Shaping a minibinder against a LuxR family regulator

The starting design is a helical minibinder of 94 residues that cannot be placed with any confidence on its target, a LuxR family transcriptional regulator from Actinomycetes. All structures and binding outcomes here come from calculation, not experiment.

Target sequence: MSTEHAAQRQAVRLADHAAELLDEARQAPARRAARTLIGGSAQRVTMIALAGSSELSEHLSPAAASLQLISGEAVLVAGDREWQLDAGTLIAIPHQRHSLRAVTDTVVLLTVSVD

Starting design: GLLRMVEAFMELMEYMLYLMKGNYESDLAAFIRRARRRNGGGPLTEADLREVERMRREYEEEVERVMRERMERFMRRFRREARRELRRGRPPFQ

In silico complex, binder last:
Amino acid sequence: MSTEHAAQRQAVRLADHAAELLDEARQAPARRAARTLIGGSAQRVTMIALAGSSELSEHLSPAAASLQLISGEAVLVAGDREWQLDAGTLIAIPHQRHSLRAVTDTVVLLTVSVD
Amino acid sequence: GLLRMVEAFMELMEYMLYLMKGNYESDLAAFIRRARRRNGGGPLTEADLREVERMRREYEEEVERVMRERMERFMRRFRREARRELRRGRPPFQ
């Protein structure tokens, strides 16, 4: 089941989604792929895969968001600051423009509070 | 205050739109890649093209729904806070 509604109502097996999404990222021209796993009215959870040395471009920080590294190694950049992240790391995203640069094939889980 | 509420709302909406677009683009690319593999690298079939259009409509409907829901909730909070500011808040130091 690949629809967002099914993911919102069932327990999500992160490892299965991560493997599929990373495979898609490796084949994508932008070398990244994203999948919303939970799309509720108060919270959205999106898995993002980055293949190789790809990155997510700089974006405005939401008021409440966290980034969890599921696998791989990446660098979170905001202004003059950098954070080296590896599997098992969880960080609150700074309230400023930020980007994420993959060092290796990387899968992250981005949680955003909607309210 | 009220200005900060507007700023926070706009930042959240921009980020949510970015994520929804990313999800749509990833889903579409995956579908097209799979469809081309089924077709031996040939053009998409009529059924594939209908599915692409369904995916586009579904994405547009999701964006509209999310934006409307968030705007409605934001406007209720904003009006409530604006009324509180009026009752409480003649500008200080007049």

Each mutant is made from the best design so far and compared with it. Edits always refer to the binder.

What does S26M do? It replaces a small polar residue in the binder's first helix, Ser26, whose partners are unknown, with a long hydrophobic one. The edit is predicted to impair binding and is dropped. The mutant has no reliable placement either, so contacts offer no explanation.

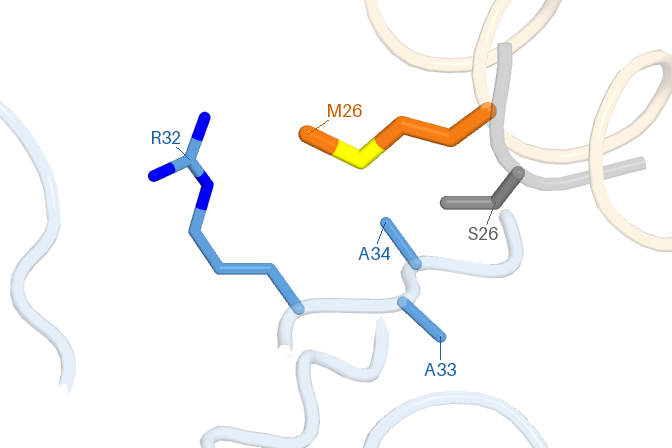
S26M, with the old side chain in gray, the new one in orange, and target residues Arg32, Ala33 and Ala34 in blue. The close-ups each come from a single predicted structure, whose polar contacts are dashed; some don't hold up in repeat predictions, and the text doesn't count them.

How do M16R and Y18W fare together? They bring a positive charge and a larger ring to first-helix positions with no assignable contacts. The calculation disfavors the pair. The binder's position remains uncertain, and neither edit can be blamed alone.

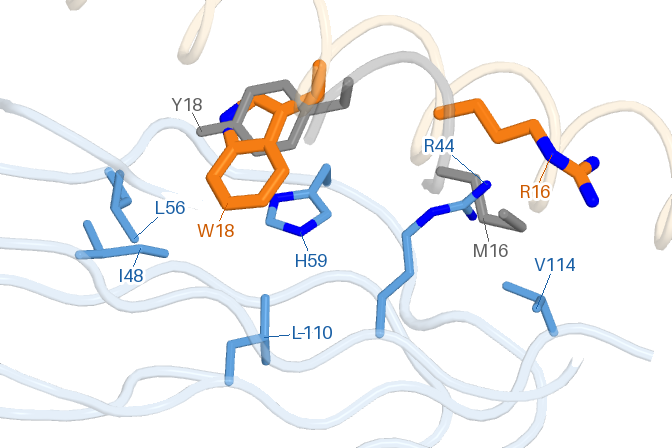
M16R and Y18W beside target residues Arg44, Ile48, Leu56, His59, Leu110 and Val114.

What happens when Y15W enlarges another ring on that helix? What the binder's Tyr15 touches in the starting design is unclear. Predicted affinity is lower with tryptophan, and without a trustworthy model of the complex the cause stays open.

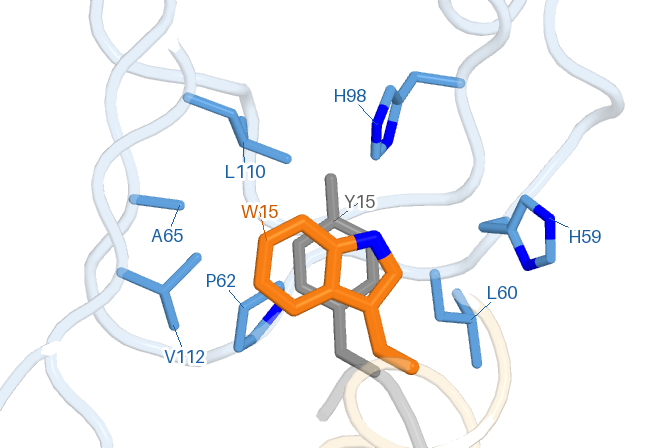
Y15W among target residues including His59, Pro62, His98 and Leu110.

Do E14Q and R37V make a difference? Each removes a charge from the first helix, again where partners cannot be identified. Together they are predicted to be harmless but no help. The binder still has no settled position, and the starting design stays.

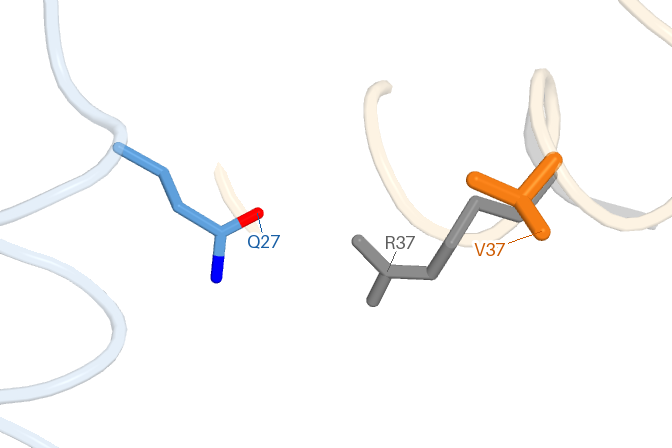
R37V next to the target's Gln27.

What about L19Y? The binder's Leu19, also on the first helix and without known contacts, becomes a bulkier aromatic residue. This is predicted to be harmful, though the complex is too uncertain to show why.

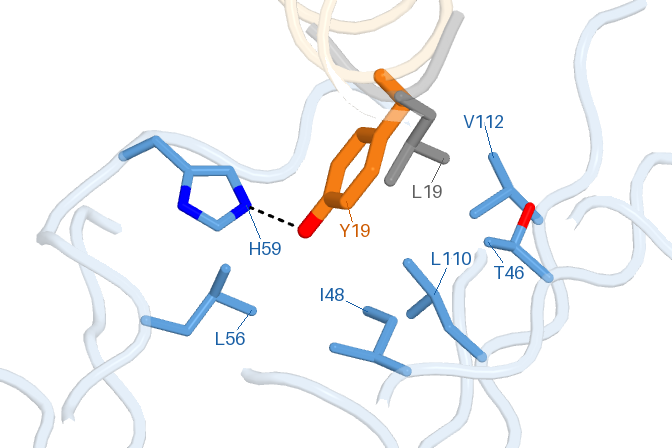
L19Y with target residues including Thr46, Ile48, Leu110 and Val112.

How does the first helix take G22M? The binder's Gly22 has no side chain and no established partners, and the edit supplies a long, flexible group. It is predicted to improve binding greatly, and this mutant becomes the best design so far. The binder now has a defined position, with its Met22 against the target's Arg32, Ala34, Ile48 and Leu56. Methionine probably fills a largely hydrophobic patch, and it may also steady the helix, which glycine tends to loosen.

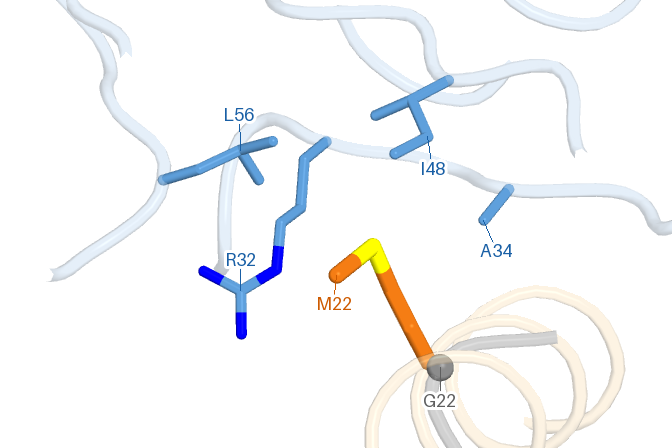
G22M beside target residues Arg32, Ala34, Ile48 and Leu56.

Does the hydroxyl removed by Y18F matter? The binder's Tyr18 rests against His59 in a target loop. Predicted affinity is essentially unchanged, and tyrosine stays. Phenylalanine keeps the same contact, suggesting that the ring does the work, although the binder's Met16 loses touch with the target's Arg44.

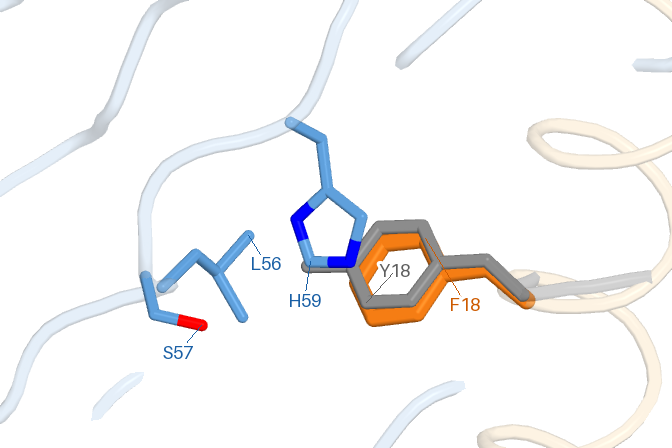
Y18F near target residues Leu56, Ser57 and His59.

What comes of shortening an acidic side chain with E11D? Glu11, on the binder's first helix, lies against the target's Leu60 and hydrogen bonds to its His95. The calculation has no real preference, so the edit is not kept. Aspartate still meets Leu60 but lacks the hydrogen bond, and the binder's Met22 parts from the target's Arg32. Neither lost contact seems to count for much.

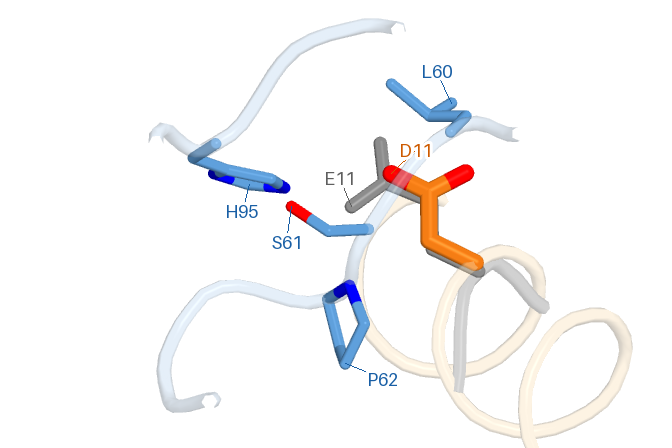
E11D with target residues Leu60, Ser61, Pro62 and His95.

How does threonine compare with asparagine in N23T? The binder's Asn23 touches Ala34 and Arg35 on a target strand and hydrogen bonds to Thr36 there, including its backbone. The swap is predicted to be neutral and is set aside. Threonine keeps these contacts except the backbone bond, while the binder's Tyr15 loses the target's Leu60. That backbone bond appears dispensable.

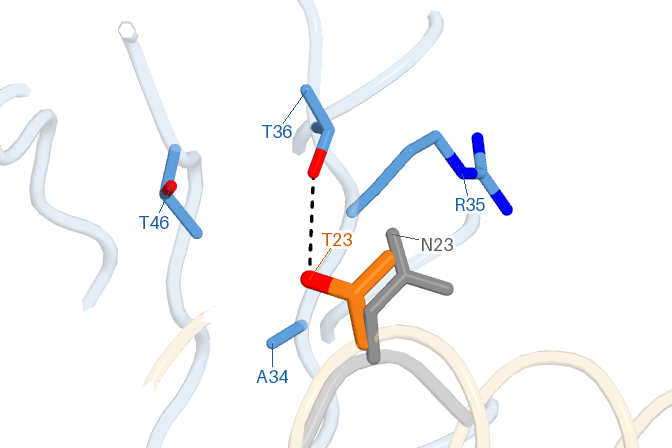
N23T alongside target residues Ala34, Arg35, Thr36 and Thr46.

What if M22I is combined with S26A? The binder's Met22 spans the target's Arg32, Ala34, Ile48 and Leu56. One turn along the helix, Ser26 touches the target's Ala33 and Ala34 and hydrogen bonds to the latter's backbone. Predicted affinity is far lower. Isoleucine meets the target's Arg32, Ala33 and Ala34 but misses Ile48 and Leu56, and alanine keeps only Ala33. Other contacts rearrange too, with gains for the binder's Tyr18, Leu19 and Ala29 and losses for its Leu12, Tyr15 and Met16. Shorter reach and the missing hydrogen bond could both contribute, but this mutant cannot separate them.

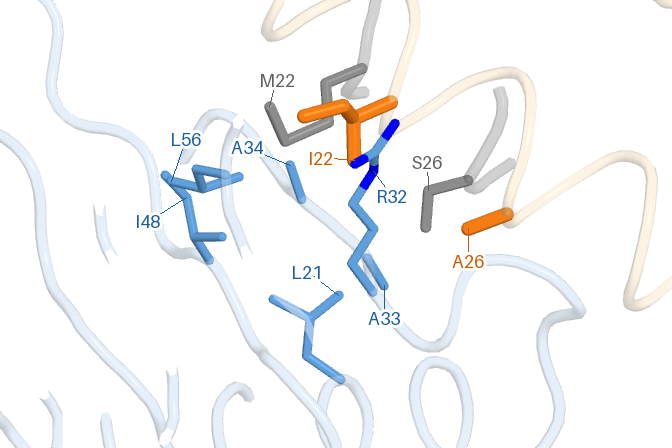
M22I and S26A with target residues including Ala33, Ala34, Ile48 and Leu56.

What follows from L12K and R70L, one on each helix? The binder's Leu12 touches the target's Pro62 and Val114. Its Arg70 leans on that same valine and hydrogen bonds to the target backbone at Ser41 and Val114. Predicted binding is about the same, and neither edit is retained. Lysine gives up Pro62 but bonds to the target's Ser113 backbone, while the new leucine touches Ser41 and Val114 without hydrogen bonds. Among other shifts, the binder's Glu62 forms a salt bridge with the target's Arg44. Gains and losses may simply cancel.

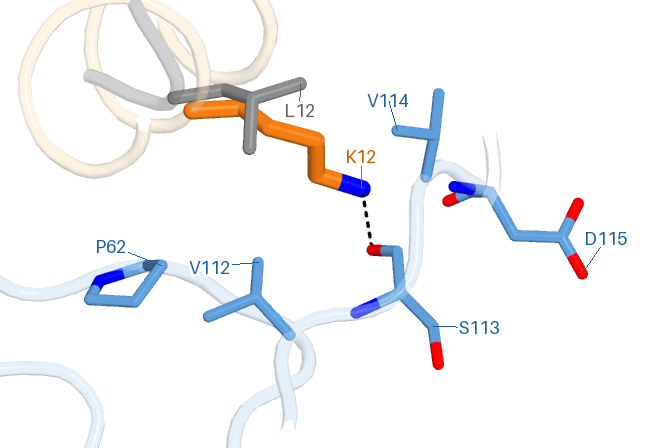
L12K near target residues Pro62, Val112, Ser113, Val114 and Asp115.

How does an aromatic ring do in E11Y? The glutamate it replaces contacts the target's Leu60 and hydrogen bonds to its His95. The edit is predicted to be harmless, with no gain to carry forward. Tyrosine keeps only Leu60, as aspartate does, which suggests a tolerant position.

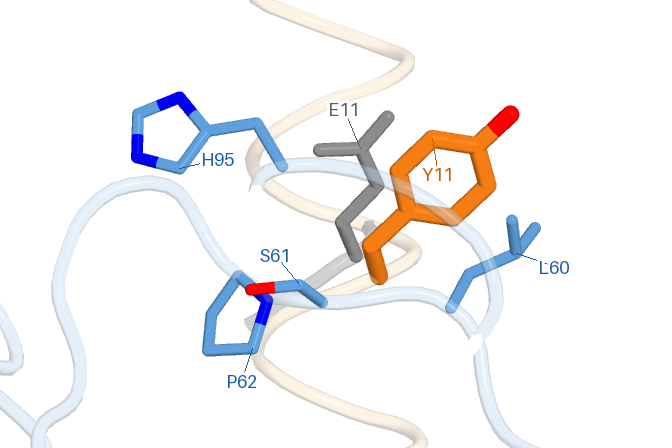
E11Y with target residues Leu60, Ser61, Pro62 and His95.

What does Y15K do by trading a ring for a charged chain? The binder's Tyr15 nestles among the target's His59, Leu60, Ser61, Pro62, His98, Leu110 and Val112, with a hydrogen bond to His98. This mutant is disfavored by the calculation. Lysine hydrogen bonds to both histidines but no longer touches Leu60, Ser61 or Leu110, and a new salt bridge from the binder's Glu14 to the target's Arg97 does not make up the difference. A thin chain probably fills this site poorly. Since tryptophan is also disfavored, albeit in the starting design, fit may matter more than bulk.

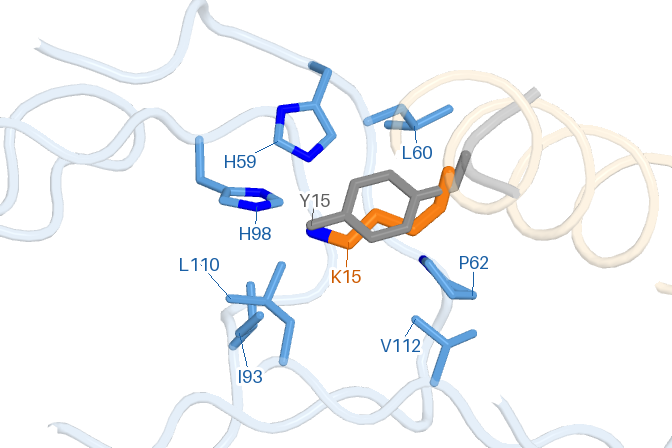
Y15K among target residues including His59, Pro62, His98, Leu110 and Val112.

How does M22V fare on its own? A short, branched side chain replaces the methionine that contacts the target's Arg32, Ala34, Ile48 and Leu56. It is predicted to impair binding. Valine reaches only Ala34, although the binder's Tyr18 picks up Leu56. As with isoleucine, the likely problem is a side chain that stops short of the hydrophobic patch.

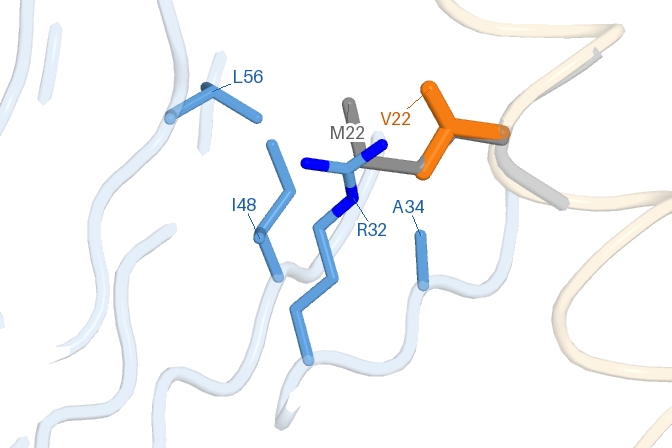
M22V beside target residues Arg32, Ala34, Ile48 and Leu56.

What happens when R37E and R70N remove two arginines? The binder's Arg37 hydrogen bonds to Gln27 on a target helix, and its Arg70 bonds to the target backbone at Ser41 and Val114. Predicted affinity is higher, so both edits join G22M in the best design so far. The glutamate only grazes Gln27, and the asparagine keeps just the Ser41 bond. The binder's Glu62 gains a salt bridge to the target's Arg44, though the binder's Arg65 also comes near that positive charge. Meanwhile the binder's Met16 shifts from the target's Val114 to Val112, and its Asn23 leaves the target's Ala34. Less positive charge may suit a surface bearing several arginines, but neither edit can be credited alone.

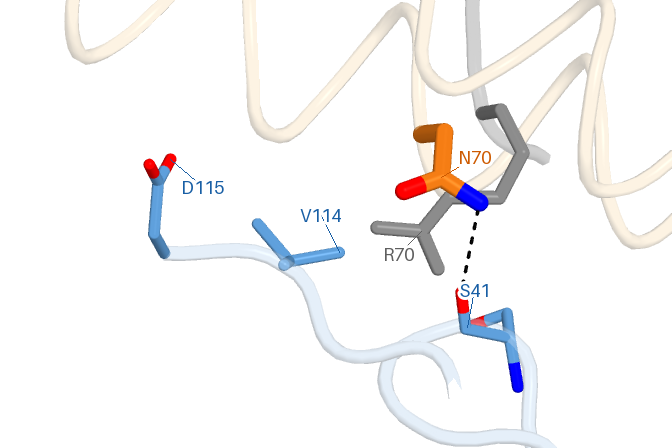
R70N near target residues Ser41, Val114 and Asp115.

Does S26M behave differently now that the binder has a defined position? Its Ser26 sits against the target's Ala33 and Ala34 and hydrogen bonds to the Ala34 backbone. The edit is predicted to be very harmful. Methionine touches only Ala33, and the binder's Met22 loses the target's Ile48. A large side chain probably fits badly this close to the strand, costing the hydrogen bond and disturbing nearby packing.

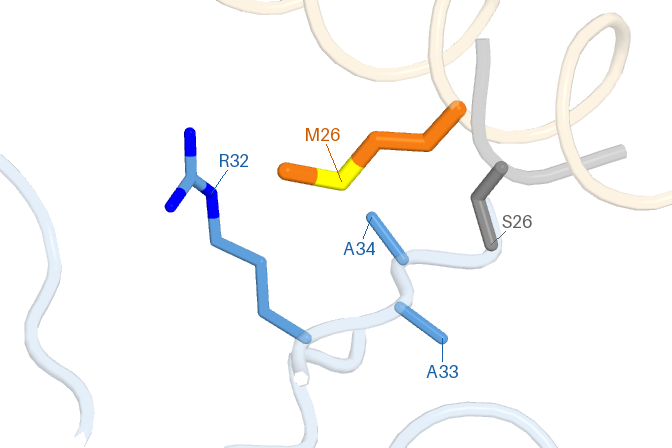
S26M with target residues Arg32, Ala33 and Ala34.

Does side-chain length matter in E69D? Glu69, on the binder's second helix, touches and hydrogen bonds to Ser41 in a target loop. Predicted affinity hardly moves, and glutamate stays. Aspartate makes the same contacts, so either acid seems long enough.

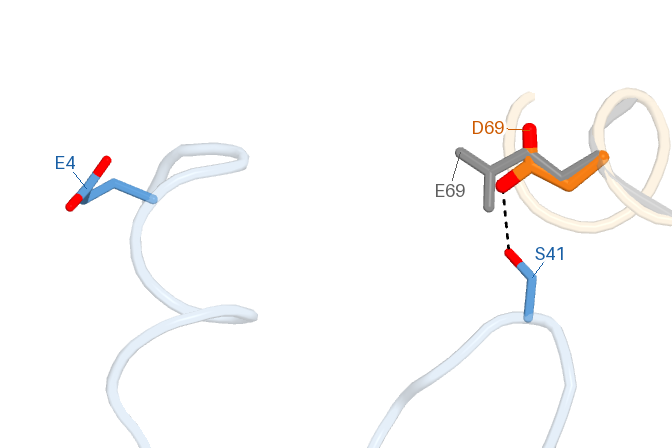
E69D with target residues Glu4 and Ser41.

What is the effect of trimming a polar side chain with N23A? In the best design so far, the binder's Asn23 touches the target's Arg35 and hydrogen bonds to its Thr36 backbone. The edit is favored by the calculation and is kept. Alanine gives up the bond but lies against both Ala34 and Arg35 of the target, while the binder's Arg34 comes near the like-charged Arg35. A compact, helix-favoring residue may sit against the strand more easily than asparagine or threonine.

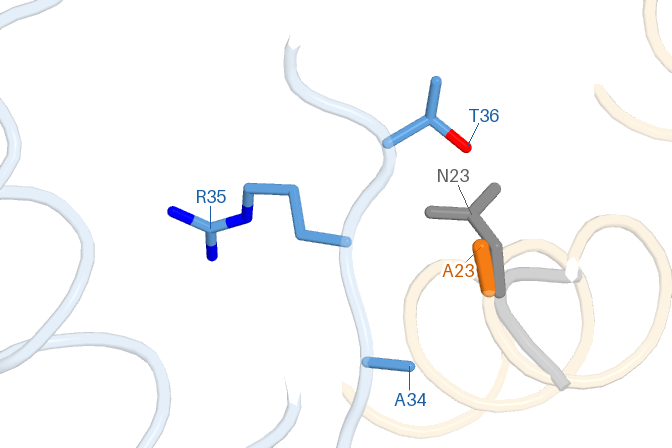
N23A alongside target residues Ala34, Arg35 and Thr36.

The best design overall carries G22M, N23A, R37E and R70N. Its predicted affinity is far higher than that of the start, and its interface is modelled with confidence.

Final design: GLLRMVEAFMELMEYMLYLMKMAYESDLAAFIRRARERNGGGPLTEADLREVERMRREYEEEVERVMRENMERFMRRFRREARRELRRGRPPFQ

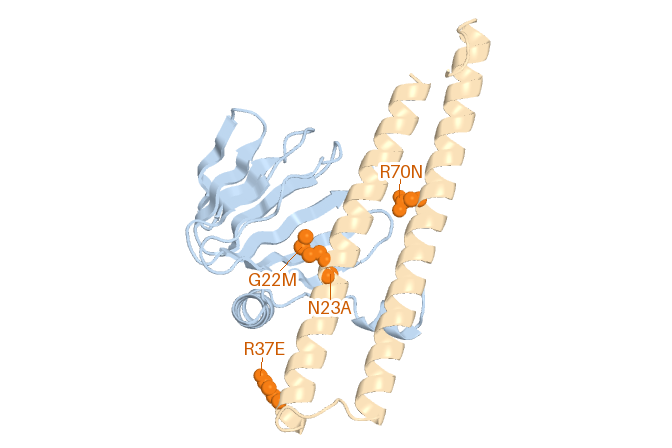
The whole final complex, with the target in pale blue, the binder in pale orange and the side chains that differ from the start as orange spheres.

The predictions favor a binder whose first helix holds this target through positions 15, 22 and 26. Position 22 does best with a long, unbranched hydrophobic side chain, methionine, which reaches the target's Ile48 and Leu56. Position 15 prefers tyrosine, set between the target's His59 to Pro62 loop and its Leu110 and Val112, with a hydrogen bond to His98. Facing the target strand from Ala33 to Arg35, small residues are favored: serine at 26, which bonds to the backbone, and alanine nearby at 23.

Around this core, the calculation accepts more variety at binder positions 11, 18 and 69. The second helix supplies hydrogen bonds to the target's Ser41 and a salt bridge to its Arg44, and glutamate at binder position 37 with asparagine at 70 is preferred, as a pair, to two arginines. In the binder, the predictions argue against glycine or a short, branched residue at 22, methionine at 26, lysine or tryptophan at 15, tyrosine at 19, and arginine at 16 combined with tryptophan at 18.